# Shaping an antibody against a PRD domain protein

The starting design is an antibody Fv, a pair of heavy and light variable domains, set against a largely helical PRD domain-containing protein from Peribacillus simplex.

Target sequence: MKAMLELNHKEVKQIILKSDDEEKCREILNRLQLFITENEMQPTDVQWLSLVSHVSAMVDRSVNGEVIQGFHASLFSEVSHASIEMAEKVCGWITRLHEDEKYLLSIHFENIKNNKQ

Starting design: VH: DVQLQESGPSLVKPSQTLSLTCSVTGDDWLIILESWIRKFPGNRLEYMGYVTHFGKTGYNPSLKSRISITRDTSKNQYYLDLNSVTTEDTATYYCANTLIGYWGQGTLVTVSA VL: DIVLTQSPATLSVTPGNSVSLSCRASQSVDNKLHWYQQKSHESPRLLIKFASQRESGIPSRFSGSGSGTDFTLSINSVETEDFGMYFCQQNYKELLTFGGGTKLEIK

Backbone model:
């Protein structure tokens, strides 16, 4: 749904308005939208909103200096390397994230990848 | 924010199965790891096990033959089954997301004849 | 399994005084040691993560230190709301373990 991918969509706007730093959040979400398009990904509306909500929370953690508690990476052994690599790229746009953020984010890319099945 | 809520019976008889439900709500439904933890009457905490978004589980070896943790992602619910309970299983049971340090309210389960 | 040994089991203190709580791990957990507070009839509350990082909303009188096997939670100028149980917890391994707890009580 291309209309949902636009940052002016009602539900995406609400996420941005609730952000601790709207300008940073909008900047990162613009990059995310382009990343999705450039990699020819086809998220459902629900998947897109979930991804946007998660990335917005990562921006908030970066801005506030908050860090997730983390976990052992073996919990994600069943997530494809490609999905982890995509998540790592997105995490690289945001400073001061815990190294395990890429594993949490990779779930979204794995789910979107599986849409073709 | 994420909210976790335990539900289930408060009294279970010995030899029966203890079954609890964890309901998860909130904007951050990125809970990819749900854990069960219990607190015994002497304030000792015991990590029971976890289930991940894709259904991988890990259990405390002391419980491995009796425990099952499952999930229903369409309902954002997680389930604990503990078989063959004894009075030593009397405890307050919590569901938690230990990635972000959020715990449910806890539910006291008493195992008594 | 990684055993976490907390000491003392009970610590009596007059409000206004400072205290230190110890957690010793049976093997190195690097900085993957976290501290929880639990007051009567409440759920555990995360205080300190990664040995020394205060969780959002936790007063600055709480601080954590240590790495490897020896960890300390310090409370400067204890307040009456600080009384309760304190637990350390490790997530160095995929199966978590908790310390036996320290009860902080009024002297």
């Amino acid at each position: 749904m291309k209309a949902m991918l636009e940052l002016n969509h009602k539900e995406v706007k609400q996420i941005i308005l609730k952000s601790d730093d709207e300008e940073k959040c909008r900047e990162i979400l613009n990059r995310l939208q382009l990343f999705i398009t450039e990699n020819e990904m086809q998220p459902t509306d629900v998947q897109w909103l979930s991804l946007v909500s998660h990335v917005s929370a990562m921006v908030d953690r970066s801005v506030n200096g908050e860090v997730i508690q983390g976990f052992h990476a073996s919990l994600f052994s069943e997530v494809s390397h490609a999905s982890i690599e995509m998540a790592e790229k997105v995490c690289g746009w945001i400073t001061r994230l815990h190294e395990d953020e890429k594993y949490l984010l990779s779930i979204h890319f794995e789910n979107i990848k599986n849409n073709k099945q | 924010d994420v909210q976790l809520q335990e539900s289930g019976p408060s009294l279970v008889k010995p030899s029966q199965t203890l079954s609890l439900t964890c309901s998860v709500t909130g904007d951050d439904w990125l809970i990819i790891l749900e854990s069960w933890i219990r607190k015994f009457p002497g304030n000792r905490l015991e990590y029971m096990g976890y289930v991940t978004h894709f259904g991988k589980t890990g259990y405390n070896p002391s419980l491995k033959s009796r425990i099952s943790i499952t999930r229903d992602t369409s309902k954002n619910q997680y389930y604990l089954d503990l078989n063959s309970v004894t009075t030593e299983d009397t405890a307050t049971y919590y569901c938690a997301n230990t990635l972000i340090g959020y715990w449910g309210q806890g539910t006291l389960v008493t195992v008594s004849a | 399994d990684i055993v976490l040994t907390q000491s003392p089991a009970t610590l009596s203190v007059t409000p206004g005084n400072s205290v230190s709580l110890s957690c010793r791990a049976s093997q190195s957990v690097d900085n993957k040691l976290h501290w929880y507070q639990q007051k009567s009839h409440e759920s555990p509350r995360l205080l300190i993560k990664f040995a020394s990082q205060r969780e959002s909303g936790i007063p600055s009188r709480f601080s954590g230190s240590g790495s490897g096997t020896d960890f300390t939670l310090s409370i400067n100028s204890v307040e009456t709301e600080d009384f309760g149980m304190y637990f350390c917890q490790q997530n160095y391994k995929e199966l978590l373990t908790f310390g036996g707890g320290t009860k902080l009580e009024i002297k």

Residues are numbered sequentially along each chain, not by an antibody scheme. The heavy chain covers a hydrophobic patch: heavy I32 rests on target F76, L104 and I107, while heavy L33 and Y50 meet target L75. The light chain follows the neighboring target loop, hydrogen bonding to V67, Q69 and G70.

All structures and outcomes here are computed, not measured, and reflect how a prediction rates each interface. Each variant is made from, and compared with, the best design so far: the incumbent.

## Along the target's loop

The first variant combines heavy I100->L and G101->V with light S56->N and E94->Q, and it scores far below the starting design. Originally, light S56 hydrogen bonds to target E66, and light E94 bonds to target S74 while lying against H72 and L75. The two heavy residues, in CDR-H3, only graze target Q69. The variant has no reliable pose, and no single change can be blamed.

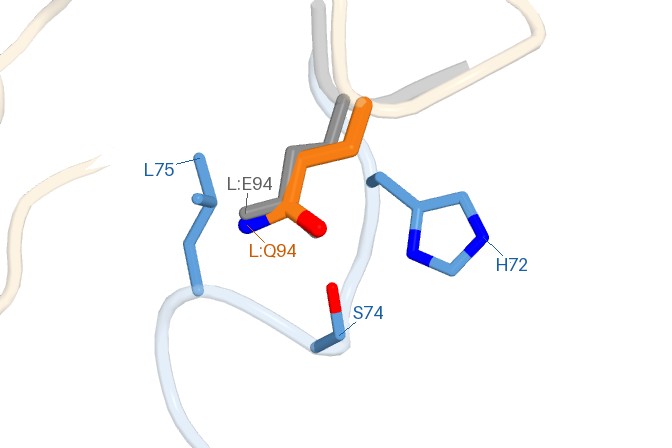
Light E94->Q laid onto the earlier pose, with the old side chain gray, the new one orange, and target H72, S74 and L75 blue. Here and below, any dashes link polar atoms that lie close in one sampled model; the discussion ignores those that don't recur across predictions.

Light N91->S, in CDR-L3, comes out behind in the prediction. The asparagine hydrogen bonds to the backbone of target G70. Serine is also polar but may be too short to span that gap, though the variant's placement is too uncertain to tell.

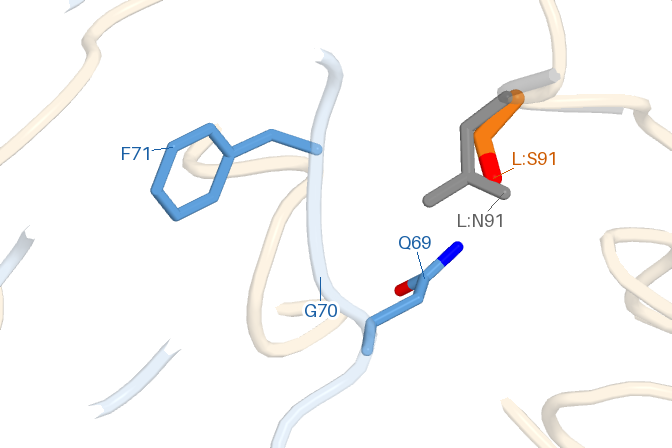
Light N91->S laid onto the earlier pose, beside target Q69, G70 and F71.

## CDR-H2 and the rim of the patch

Heavy T52->K is predicted to be advantageous and becomes the incumbent. Threonine hardly reaches target L75, whereas lysine lies against it and hydrogen bonds to the backbone of target S74 and L75. A long carbon stem ending in a hydrogen bond donor seems well suited to a leucine flanked by accessible backbone.

The pose also shifts. Heavy W29 gains target H108, heavy I32 gains target F71, and heavy K56 makes a backbone hydrogen bond to target E78. Heavy Y50 leaves target L75, and some contacts with target Q69 go.

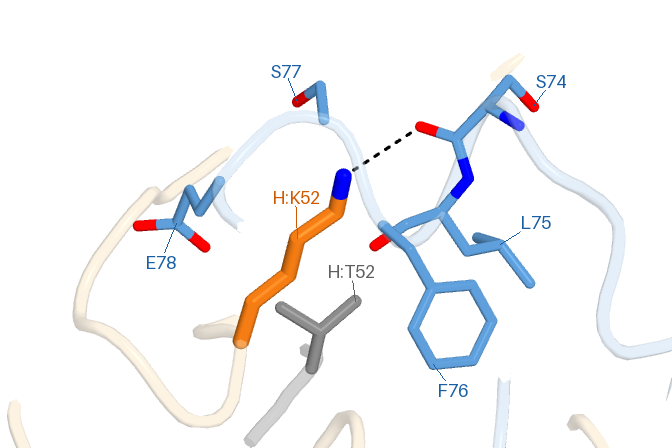
Heavy T52->K with target S74, L75, F76, S77 and E78.

Heavy G55->M scores below the new incumbent. Glycine just brushes target E78, and methionine finds no lasting partner. Heavy K52 gains a salt bridge to target E78, but heavy K56 loses its backbone bond there and heavy L99 leaves target L75. The loop may need glycine's backbone freedom.

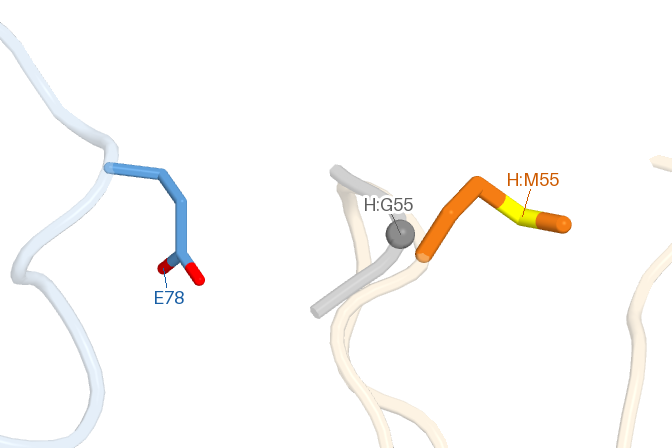
Heavy G55->M near target E78.

With heavy K52->R, the design comes out ahead in the prediction, and arginine is carried forward. It keeps the bond to the target's S74 backbone and the packing against L75, and trades the L75 backbone bond for one to S77. Heavy I32 also picks up target I107. Arginine's broad guanidinium group offers several donors, which probably helps it bridge the two serines.

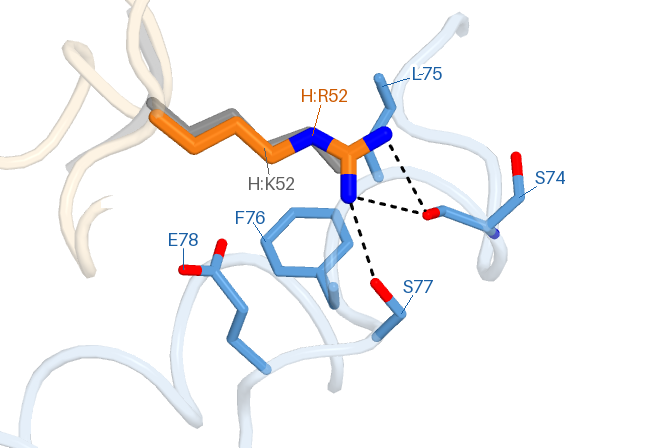
Heavy K52->R with target S74, L75, F76, S77 and E78.

Next door, heavy H53->Y is predicted to be harmless, scoring about level with the incumbent, which stays. Both rings lie against target I107 and N111 and hydrogen bond to N111, so either polar aromatic appears able to do the job.

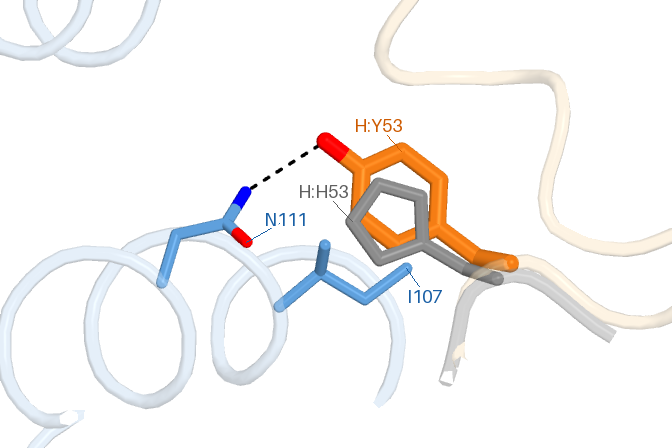
Heavy H53->Y beside target I107 and N111.

## CDR-H1 and CDR-H2 against the helices

Heavy W29->D, in CDR-H1, is predicted to be very damaging. Tryptophan spreads across target H54, A57 and H108, while aspartate keeps only H54. Heavy I32 also loses target F71 and L75. A small charged group is probably a poor substitute for a broad ring on this surface.

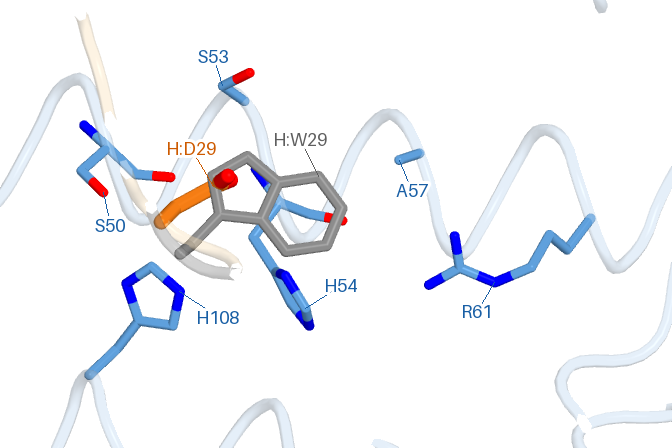
Heavy W29->D with target S50, S53, H54, A57, R61 and H108.

Heavy I32->F falls far behind in the prediction. Isoleucine nestles among target F71, L75, F76 and I107, and phenylalanine touches all of these plus L104. However, the pose shifts: heavy D27 gains a backbone bond to target S53, while heavy W29 comes off target H54 and A57. The larger ring seems to fit only at its neighbor's expense.

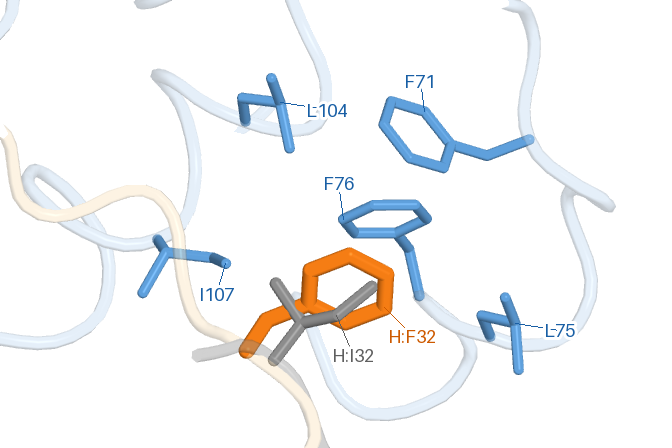
Heavy I32->F among target F71, L75, F76, L104 and I107.

Back in CDR-H2, heavy R52->H scores far below the incumbent. No dependable pose emerges to show what replaces arginine's contacts with target S74, L75 and S77. Histidine is shorter, stiffer and usually neutral, so it plausibly lacks the reach that lysine and arginine share.

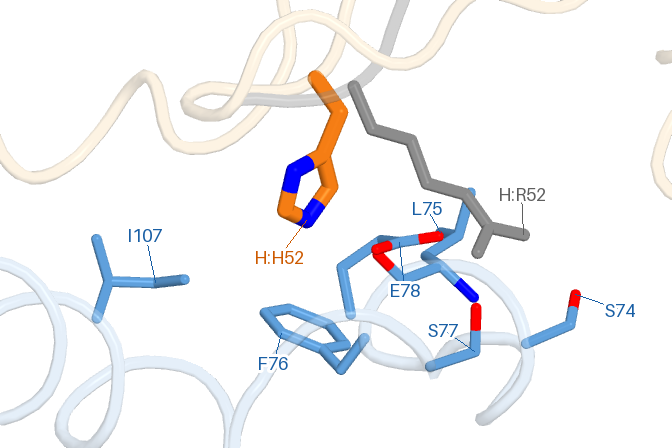
Heavy R52->H with target S74, L75, F76, S77, E78 and I107.

Heavy I32->H is predicted to be severely harmful. This variant cannot be placed with confidence either. A likely difficulty is that a polar ring must shed water to enter the hydrophobic patch around target F76, which offers few hydrogen bonds in return.

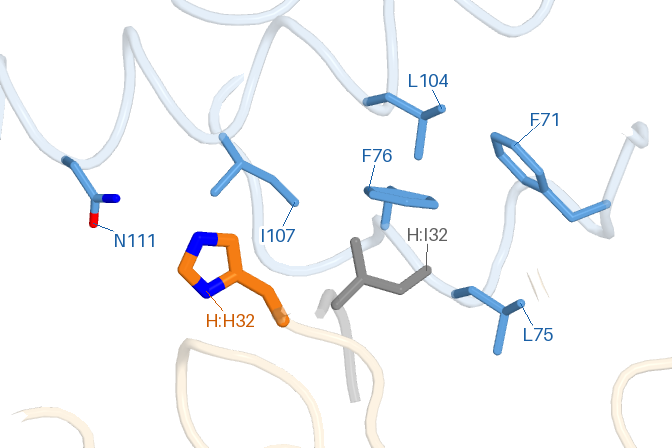
Heavy I32->H with target F71, L75, F76, L104, I107 and N111.

The prediction puts heavy R52->S far behind. Serine holds none of arginine's contacts, and the binder shifts. Some starting contacts return, including heavy Y50 on target L75 and light H34 and Y36 at target Q69, but heavy W29 loses target H108 and heavy I32 loses target F71 and L75. This roughly reverses the shift seen with lysine, suggesting that a long side chain here helps set the whole pose.

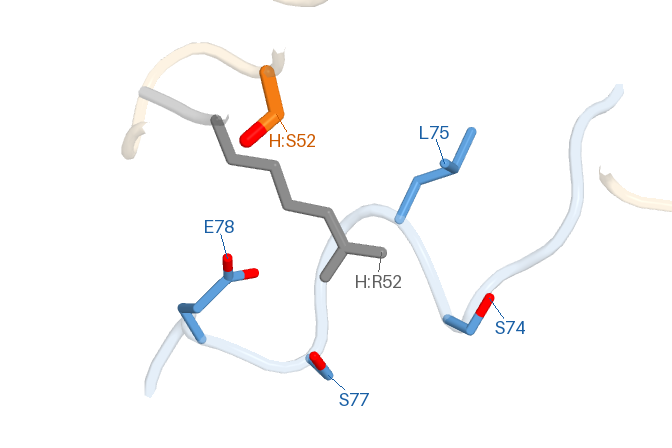
Heavy R52->S beside target S74, L75, S77 and E78.

## Between CDR-H1 and CDR-H3

A variant carrying heavy D28->T, W29->D, I32->V and T98->Y scores below the incumbent. Heavy T28 loses a faint touch on target S50. Heavy D29 bonds to that serine and keeps target H108, but gives up H54 and A57. Heavy V32 retains only target F76, and heavy Y98 skims target L75. Thinner CDR-H1 packing may outweigh a new salt bridge from heavy R52 to target E78, although the effects cannot be separated here.

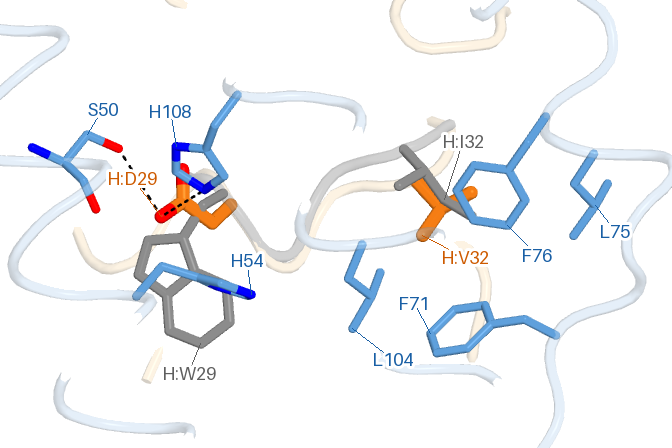
Heavy W29->D and I32->V with target S50, H54, F71, L75, F76, L104 and H108.

A variant carrying heavy L33->V, H53->Y and T98->Y with light K32->R scores above the incumbent, and all four changes are kept. Two previously idle positions now engage: heavy Y98 in CDR-H3 lies against target F71, H72 and L75, and light R32 in CDR-L1 rests on target G70 and bonds to its backbone. Heavy V33 remains marginal, and heavy Y53 repeats histidine's contacts.

Around them, heavy I32 gives up target F71 and L75 and gains L104. Heavy Y50 regains target L75, heavy L99 meets target G70, and heavy F54 leaves target I107. Fuller coverage of the target's loop is a reasonable explanation, but the credit belongs to the set.

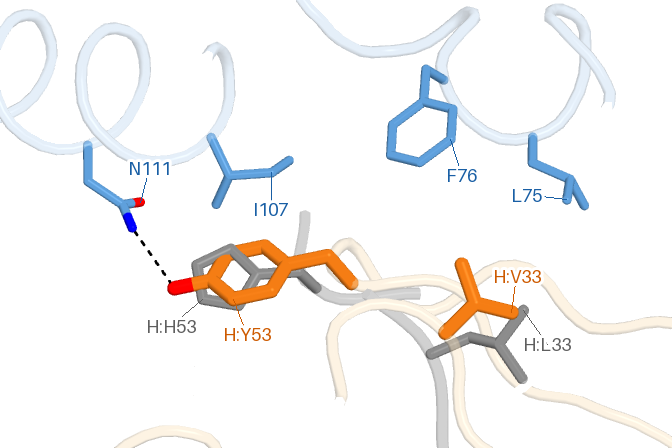
Heavy H53->Y and L33->V with target L75, F76, I107 and N111.

Tried on this new background, heavy W29->D comes out behind in the prediction. Tryptophan now covers target S53, H54 and A57, while aspartate makes no stable contact. Heavy F54 recovers target I107, apparently too little to replace the ring.

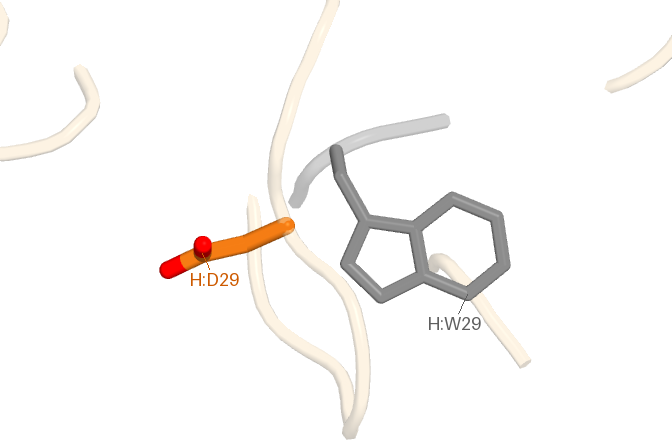
Heavy W29->D, with the old binder laid onto the new pose and no target residue near enough to draw.

## Around the edges of the site

Together, heavy Y53->W, F54->N and Y98->L and light R32->Q are predicted to be highly damaging. In a shifted pose, heavy W53 leaves target N111, bonds to the L75 backbone and spreads over E78, V79, I107 and E110. Much of that surface previously lay under heavy F54, whose replacement only hydrogen bonds to target E78.

Heavy L98 and light Q32 both lose hold of the target's loop. Heavy W29 moves from target H54 and A57 to I68, with heavy D28 taking over at target H54. Several anchors are disturbed at once, and any could contribute.

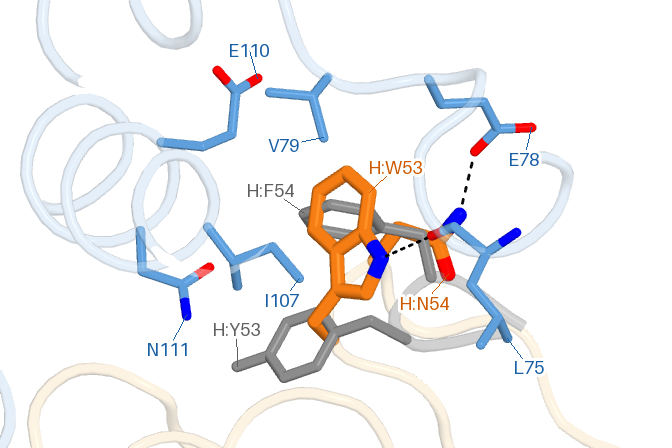
Heavy Y53->W and F54->N with target L75, E78, V79, I107, E110 and N111.

Light Q53->T, in CDR-L2, is predicted to be tolerated, with no real difference, so the incumbent stands. Glutamine only brushes target Q69, and threonine's loss of that touch seems to matter little.

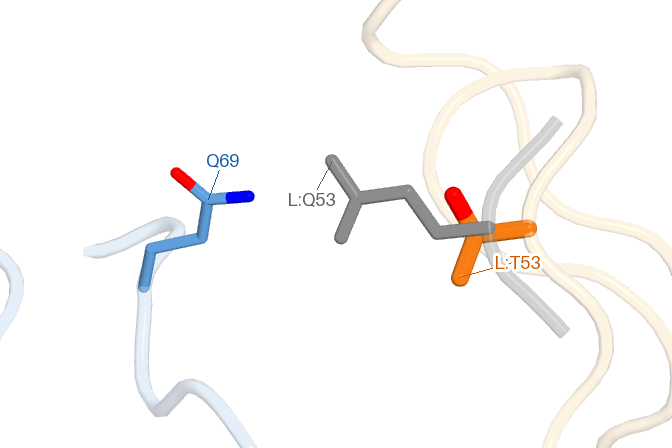
Light Q53->T near target Q69.

Heavy L30->F, V33->A, Y50->F and K56->P jointly score far below the incumbent. Heavy positions 30 and 33 make only glancing contacts before and after, heavy F50 loosens on target L75, and heavy P56 still rests on target E78.

Elsewhere, heavy R52 gains a salt bridge to target E78 and heavy F54 regains target I107. Yet heavy Y98 loses target F71, heavy L99 loses target G70, and light N91 loses a backbone bond to target H72. The cost may therefore arise indirectly, along the target's loop.

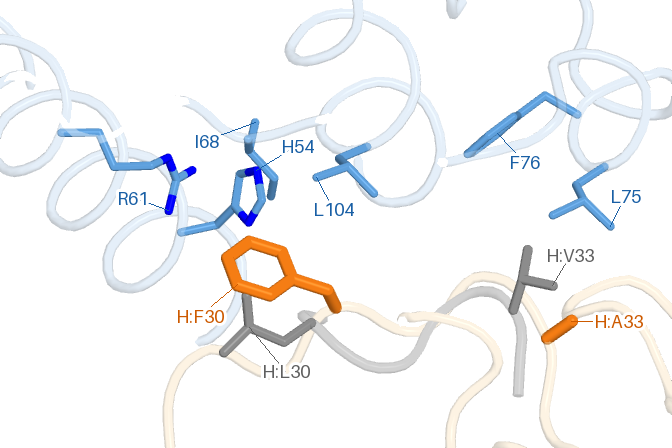
Heavy L30->F and V33->A with target H54, R61, I68, L75, F76 and L104.

## What this target wants from a binder

The best design carries heavy L33->V, T52->R, H53->Y and T98->Y, plus light K32->R. It scores far above the start, and its interface is predicted with confidence.

Final design: VH: DVQLQESGPSLVKPSQTLSLTCSVTGDDWLIIVESWIRKFPGNRLEYMGYVRYFGKTGYNPSLKSRISITRDTSKNQYYLDLNSVTTEDTATYYCANYLIGYWGQGTLVTVSA VL: DIVLTQSPATLSVTPGNSVSLSCRASQSVDNRLHWYQQKSHESPRLLIKFASQRESGIPSRFSGSGSGTDFTLSINSVETEDFGMYFCQQNYKELLTFGGGTKLEIK

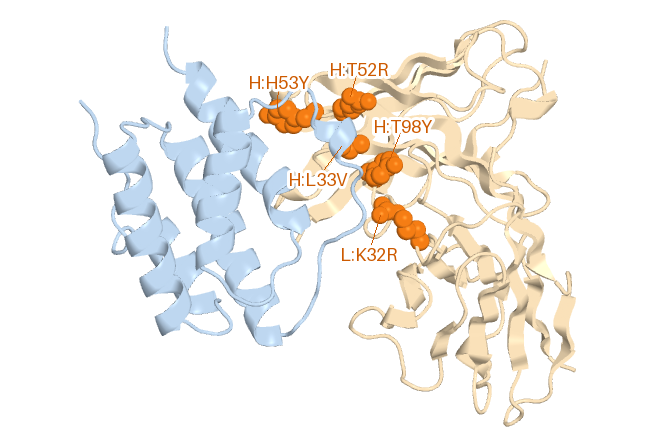
The final complex, with the target pale blue, the binder pale orange and side chains that differ from the start as orange spheres.

The predictions most clearly favor three heavy chain features. Position 52 needs a long, positively charged hydrogen bond donor, with arginine the best of those tried, reaching target S74 and S77 across L75. Position 32 suits a medium, branched hydrophobe, isoleucine, against target F76, L104 and I107. Position 29 suits tryptophan's broad face over target S53, H54 and A57.

The favored design surrounds these with aromatics: histidine or tyrosine at heavy 53 by target N111, heavy F54 on target V79, and heavy Y98 over target F71, H72 and L75. Light N91 and R32 supply hydrogen bonds to the target's G70 backbone. The support for heavy F54, heavy Y98 and light R32 comes only from combined changes.

The predictions argue against shorter side chains at heavy 52 or light 91, rings at heavy 32, aspartate at heavy 29 and methionine in place of heavy G55. They also caution against judging by one attractive contact: the salt bridge from heavy 52 to target E78 is gained only in variants that come out behind.